# Minibinder mutations against a Microbacterium SIP domain

The target is a SIP domain-containing protein from an unclassified Microbacterium, possibly just one domain of it. Its site combines a helix bearing both hydrophobic and charged side chains, neighboring strands and an arginine-containing loop.

Target sequence: MDVAGDSFIEPDWDTLTGAVLLAGDANDVPAMVAIAERVPEGTHVTMLIESFATIQRHRVRVPEHVAVTWLIRDRQPCDPSPCAIRGRGERLAVGVYAWCAEWACDAAVHCTVWLGPRTSPHIVRMAQAQLRPA

Starting 80-residue minibinder: GEFKMKVLIIKVDGKKIRVYLMIYESEDRVDADIFMPSKRKGQFLIVEYISGKNDKELEKRIFDFLKGKYKNKKIEIKLQ

Modelled complex:
């Protein structure tokens, strides 16, 4: 189980199996797309993209096996309640946690996490703790 | 902001689904970000945002949302 980023040794993406998480902000999309294009079709790939505003969301051209989810800080509630803008990294942290919890509970699945270089240290530590071998 | 993570386990047609709740409390409301696995068009997670005046109203609105999402299906929701 690996956590990767600009300051870590990169895995050989072409040979990865199991499940891969790519998580970052909108500026990380080109790097995440480049990685996603290398990961084999048989490997699950999830891309989490945090942005401030909905208008920043756009179509991300990735292979079909790559699931893209936008985590938008100014997302309106699904009821008519007042909007609360989330702080930077808050929704990303929960998305990373949820992904790790879904995949790391299956010891048969190798998990690899790539986090963009502007990712808050607490998210990095959380991912490392979630993916730590038993 | 500070938040509390909660995991709600529901059954939909006998299949367990984990619902991840990020709970934010403030003076006049309680908010939940709802993260769910999804298989629609290859997506893994669905994010929704719900508010309530207090914990009880928030819980009711979350349950109503889940019941609406899975209408026409057998749904079991366990209270924590």
């Amino acid at each position: 189980m690996d956590v990767a980023g600009d300051s870590f040794i990169e895995p050989d993406w072409d040979t990865l199996t199991g499940a891969v998480l790519l998580a970052g902000d909108a500026n990380d999309v080109p790097a995440m797309v480049a990685i996603a294009e290398r990961v084999p079709e048989g490997t699950h790939v999830t891309m989490l993209i945090e942005s401030f505003a909905t208008i920043q969301r756009h179509r991300v051209r990735v292979p079909e096996h790559v699931a893209v989810t936008w985590l938008i800080r100014d997302r309106q509630p699904c009821d008519p309640s007042p909007c609360a803008i989330r702080g930077r990294g808050e929704r990303l942290a929960v998305g990373v946690y949820a992904w790790c919890a879904e995949w790391a509970c299956d010891a048969a699945v190798h998990c690899t996490v790539w986090l963009g270089p502007r990712t808050s240290p607490h998210i990095v530590r959380m991912a490392q703790a979630q993916l730590r071998p038993a | 902001g500070e938040f509390k993570m909660k995991v709600l386990i529901i059954k939909v047609d006998g299949k367990k689904i984990r619902v991840y709740l990020m709970i934010y409390e403030s003076e006049d409301r309680v908010d939940a970000d709802i993260f769910m696995p999804s298989k629609r068009k290859g997506q893994f997670l669905i994010v929704e945002y719900i508010s309530g005046k207090n914990d009880k109203e928030l819980e009711k609105r979350i349950f109503d949302f889940l019941k609406g999402k899975y209408k026409n299906k057998k749904i079991e929701i366990k209270l924590q």

All structures and binding outcomes here are computed predictions, with no measurements behind them. Each step mutates the working design, the best so far. Residues are the binder's unless marked as the target's.

## 1. R18E+F35L

R18 grazes target E102 and C105, while F35 rests on target R91 and V94. Computationally, R18E+F35L binds far less favorably than the working design. No reliable pose emerges. Glutamate may repel target E102, or leucine may cover the helix poorly.

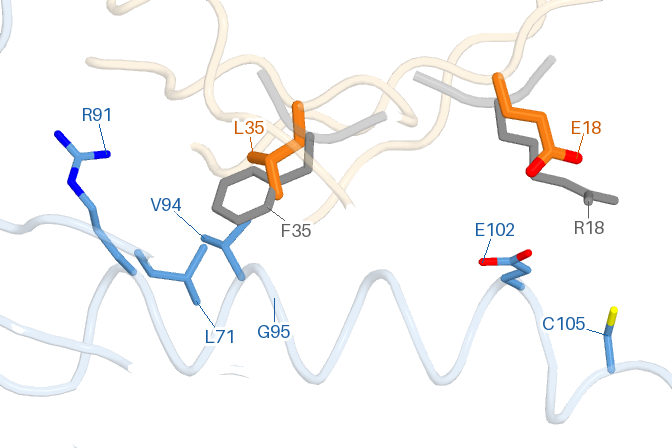
R18E+F35L near target R91, V94 and E102, with old side chains gray, new ones orange and target residues blue. The close-ups each come from a single predicted structure, whose polar contacts are dashed; the text goes by what most predictions agree on, which may be fewer bonds.

## 2. F3I+Y49F

F3 lies against target V94, and Y49 skims target R75, A84, R86 and R91. The variant's predicted binding is judged worse. F49 meets target R75 and P77, but I3 finds no lasting partner and M22 leaves target E90 and R91. The lost packing may outweigh the gain.

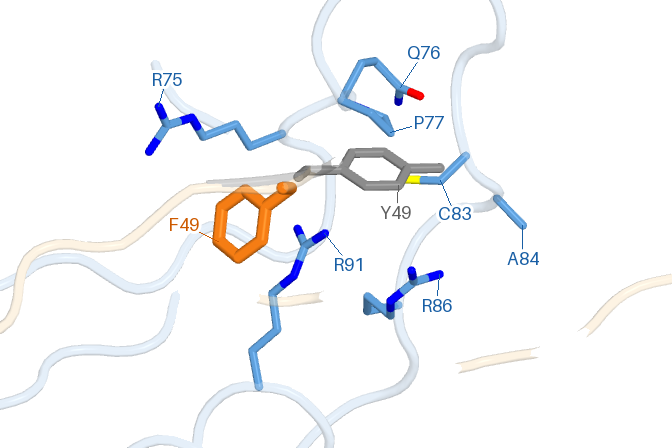
Y49F near target R75, P77 and R91.

## 3. F35M+F44Y+L45I

F35 covers target R91 and V94, and F44 touches target T46, W99, E102 and W103. L45 contacts target G95 and makes a backbone hydrogen bond to target T69. Honestly, this mutant looks like a large setback in the prediction. Its placement is uncertain, so no contact explains why these conservative-looking mutations cost so much.

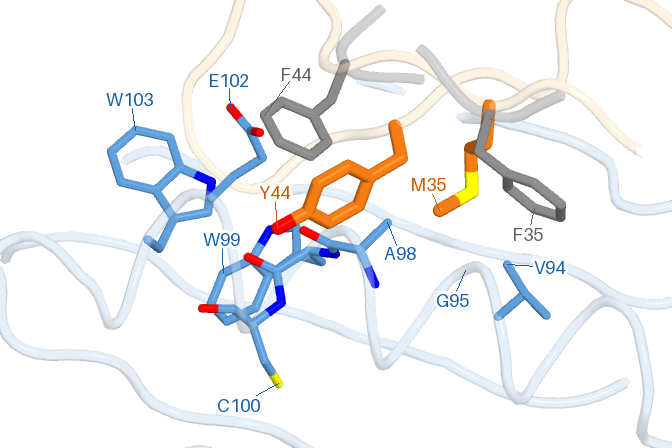
F44Y and F35M, overlaid on the earlier pose, near target V94, W99 and W103.

## 4. R29F+P37E+Y49W

R29 hydrogen-bonds to the backbone of target P82, P37 touches target E102, and Y49 brushes the target loop. Under these mutations, the interface is expected to become much weaker. There is no trustworthy pose. Phenylalanine cannot make arginine's hydrogen bond, and E37 may repel target E102, but neither effect is isolated.

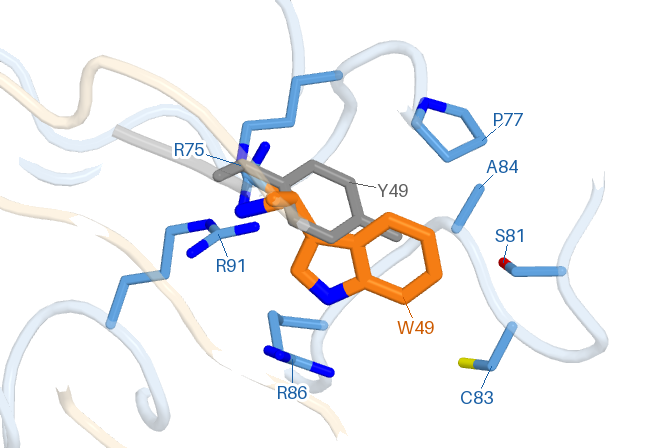
Y49W near target R75, R86 and R91.

## 5. F35Y+Y49P

F35 sits on target R91 and V94, while Y49 makes only glancing contacts. When F35Y+Y49P is modeled, the complex is greatly stabilized, and this becomes the working design.

Y35 keeps the same partners, and P49 nestles against target R75, Q76 and P77. R29 and D31 gain target C83, and R29 shifts its hydrogen bond to target S81, although M22 loses some packing. Compact proline may fit the loop better, but the credit belongs to the pair.

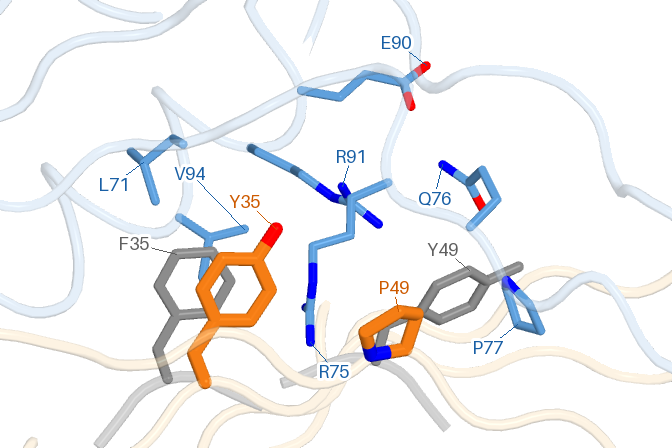
F35Y+Y49P near target R75, P77, R91 and V94.

## 6. Y35E+G42Y+V47D

Y35 covers target R91 and V94. G42 and V47 make backbone hydrogen bonds to target V68 and R75, respectively. When these mutations are introduced, predicted binding is sharply weakened. The model cannot place the binder reliably. Replacing a ring and a hydrophobic side chain with acids may be costly, as may enlarging the glycine.

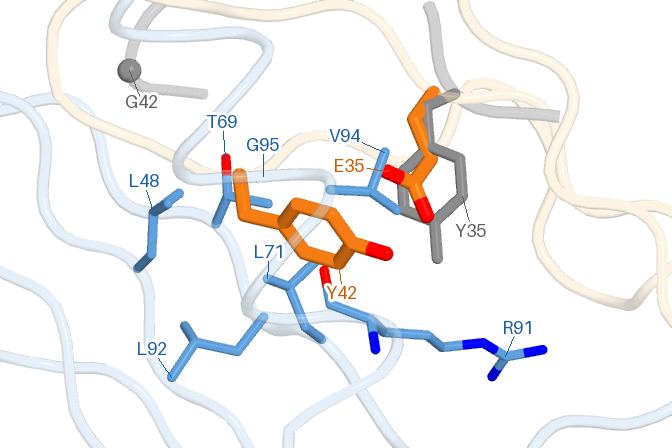
Y35E and G42Y, overlaid on the earlier pose, near target T69, R91 and V94.

## 7. G42M+V47D

The same backbone bonds tie G42 to target V68 and V47 to target R75. Computationally, G42M+V47D compares very unfavorably with the working design. The pose is again unresolved, even with Y35 intact. Charge at 47, loss of glycine's flexibility at 42, or both could be responsible.

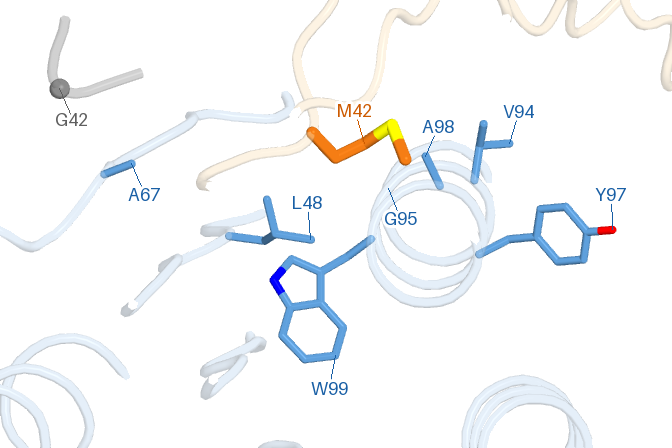
G42M, overlaid on the earlier pose, near target L48, A67 and W99.

## 8. F3K+P49G+I50T

F3 now touches target A93 and Y97, P49 lies along target R75 to P77, and I50 grazes target P77. The variant's computed binding is judged better, and all three mutations carry forward.

K3 forms a salt bridge with target E90, T50 hydrogen-bonds to the backbone of target D79, and Y35 hydrogen-bonds to target R91. These polar gains plausibly offset G49's scant contact and the bonds V47 and E48 lose to target R75.

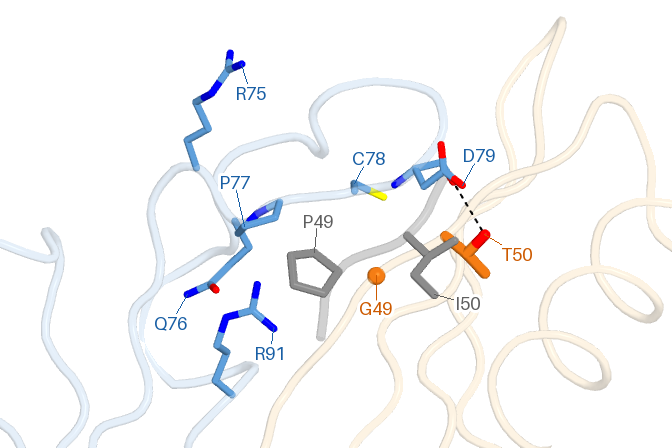
P49G and I50T near target R75, P77 and D79.

## 9. Y35W+G42W

Y35 hydrogen-bonds to target R91 and packs against it and target V94, while G42 pairs with the backbone of target V68. Honestly, Y35W+G42W looks like a big step backward in the model. W35 reaches target L71 but drops the hydrogen bond, and L45 loses its bond to target T69. W42 keeps its backbone pairing. The added bulk may disturb the fit along the target strand.

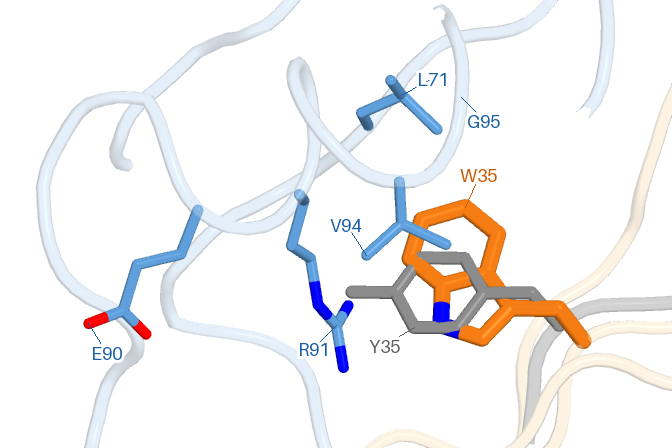
Y35W near target L71, R91 and V94.

## 10. M5V+Y20I+D33Y

M5 contacts target V94 and Y97, Y20 contacts target Y97 and A98, and D33 forms salt bridges with target R86 and R91. Under these mutations, the predicted interface becomes far weaker. No dependable pose results. Tyrosine cannot balance the arginines' charge, and the shorter side chains may not reach the helix.

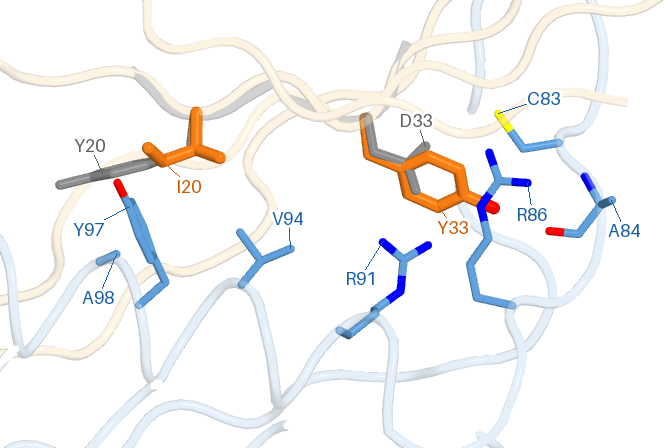
D33Y and Y20I, overlaid on the earlier pose, near target R86, R91 and Y97.

## 11. F44K+G49P

F44 packs against target T46, A98 and W99, with a backbone bond to target T69. G49 skims target P77 to D79. When F44K+G49P is modeled, the complex is stabilized, so both mutations join the working design.

The binder shifts. K44 only brushes target A67 to T69, while P49 meets target R75. Y20 hydrogen-bonds to target E102, Y35 gains target G95, and P37 gains target A98, though Y24, Y35 and G42 each lose a hydrogen bond. The benefit may come from the new seating more than from lysine's own contacts.

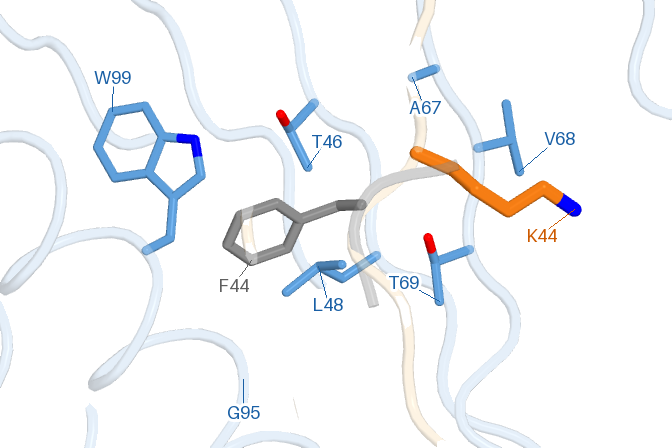
F44K near target T46, T69 and W99.

## 12. P37V+L66F

P37 rests on target A98 and E102, while L66, in the binder's helix, has no persistent target contact. When P37V+L66F is introduced, predicted binding is essentially unchanged, and neither mutation is kept. V37 adds target W99, F66 stays uninvolved, and K39 loses its salt bridge with target D106. Gains and losses may cancel.

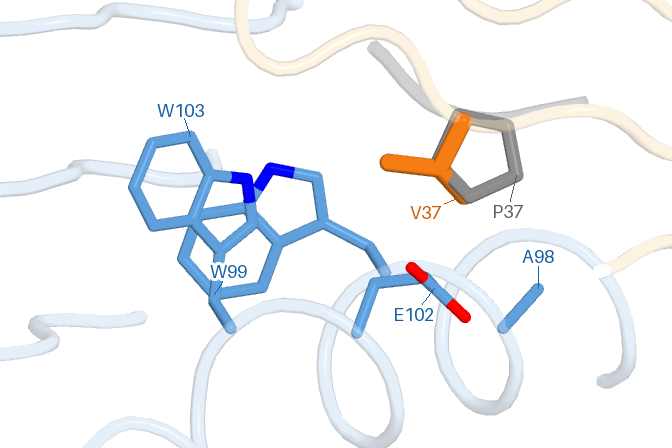
P37V near target A98, W99 and E102.

## 13. R18K+Q43N

R18 hydrogen-bonds to the backbone of target A101, and Q43 grazes target A67. Computationally, R18K+Q43N binds comparably to the working design, which stays. N43 still grazes its partner, K18 only skims target E102, and K39's salt bridge disappears. These polar contacts appear to contribute little.

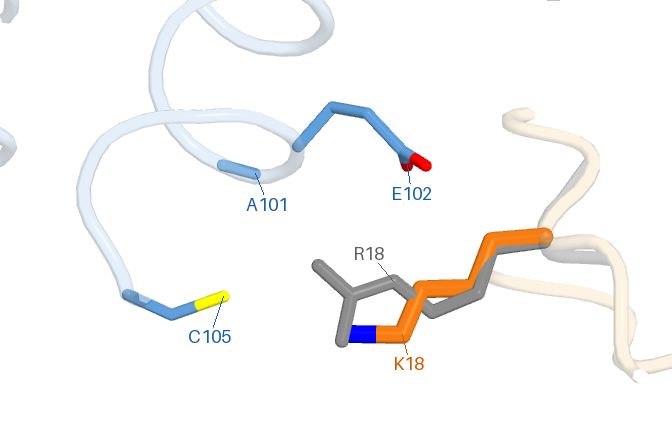
R18K near target A101, E102 and C105.

## 14. Y35E+E48I

Y35 covers target R91, V94 and G95, and E48 forms a salt bridge with target R75. The variant's predicted binding is judged far worse. Its position on the target is uncertain. Losing both aromatic packing and a charge pair is a plausible cause.

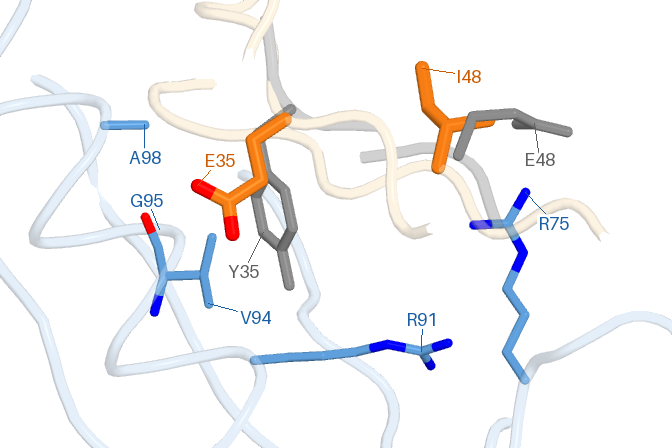
Y35E+E48I, overlaid on the earlier pose, near target R75, R91 and V94.

## 15. Y35F+P49K

Y35 lies on the target helix, and P49 on target R75. Honestly, this mutant looks like a step backward computationally. F35 keeps the helix contacts and adds target L71. K49 bonds to target D79 and the backbone of target D74, but approaches positively charged target R91. V47 and E48 lose their bonds to target R75. Repulsion and those losses may outweigh the new bonds.

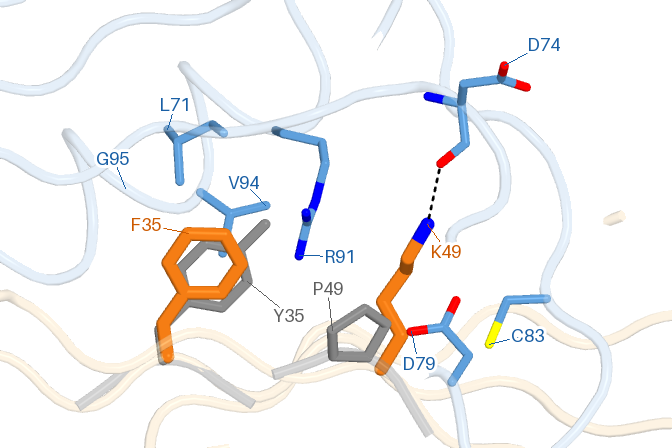
Y35F+P49K near target D74, D79 and R91.

## 16. D31E+S38K+V47N

D31 brushes target R86. S38 and V47 make backbone hydrogen bonds to target H44 and R75, and V47 also touches target L71. Under these mutations, the modeled interface is neither stronger nor weaker, so the working design stands.

E31 gains a salt bridge with target R86, while R40 loses its bond to target H44. K38 and N47 keep their predecessors' contacts, as backbone bonding allows. Tolerance of asparagine suggests that polarity alone does not explain the V47D results.

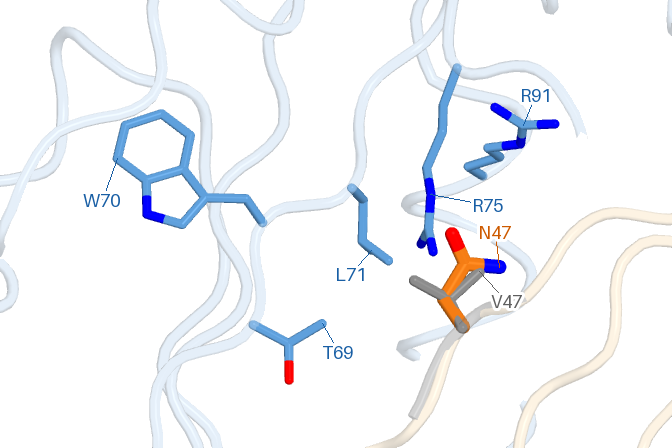
V47N near target L71 and R75.

## 17. M5Y+S38E

M5 spans target V94 and Y97, and S38's backbone bonds to target H44. When M5Y+S38E is modeled, the complex is destabilized. Y5 touches only target Y97, and E38 merely grazes target W103. The backbone bonds from 38 and R40 to target H44, and from G42 to target H65, vanish. Poorer helix coverage and a loosened binder loop could both contribute.

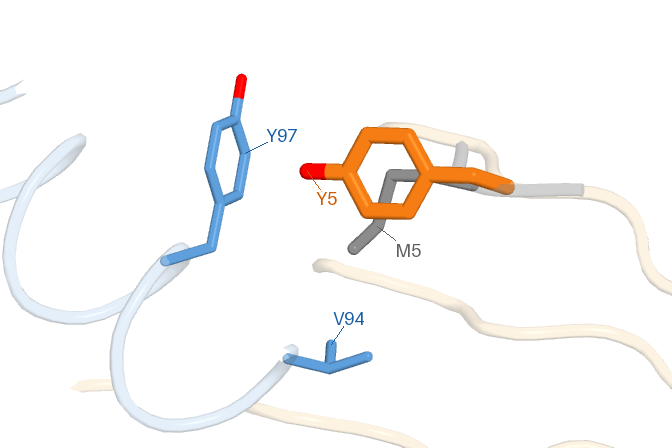
M5Y near target V94 and Y97.

## What this target wants

The best design comes from step 11 and carries F3K+F35Y+F44K+Y49P+I50T. It is predicted to bind far better than the start, with a confidently modeled interface.

Final sequence: GEKKMKVLIIKVDGKKIRVYLMIYESEDRVDADIYMPSKRKGQKLIVEPTSGKNDKELEKRIFDFLKGKYKNKKIEIKLQ

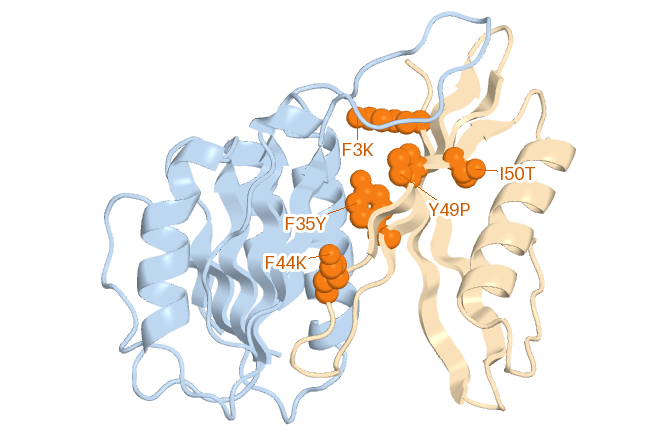
The final complex, with the target pale blue, the binder pale orange and side chains differing from the start as orange spheres.

The predictions favor covering the target helix around V94, Y97 and A98 with the binder's M5, Y20, M22, Y35 and P37. Position 35 appears to want tyrosine or phenylalanine, and position 49 something compact, such as proline. Complementary charges surround this patch: K3 with target E90, D33 with target R86 and R91, and E48 with target R75. Backbone hydrogen bonds from the binder's 38–47 stretch hold target H44, H65, T69 and R75. The ring at 44 appears dispensable.

The predictions argue against leucine, methionine, glutamate or tryptophan at 35, larger residues at 42, aspartate at 47, lysine or tryptophan at 49, and removing the acids facing the target's arginines. Every mutation is tested in combination, so each of these preferences is an inference.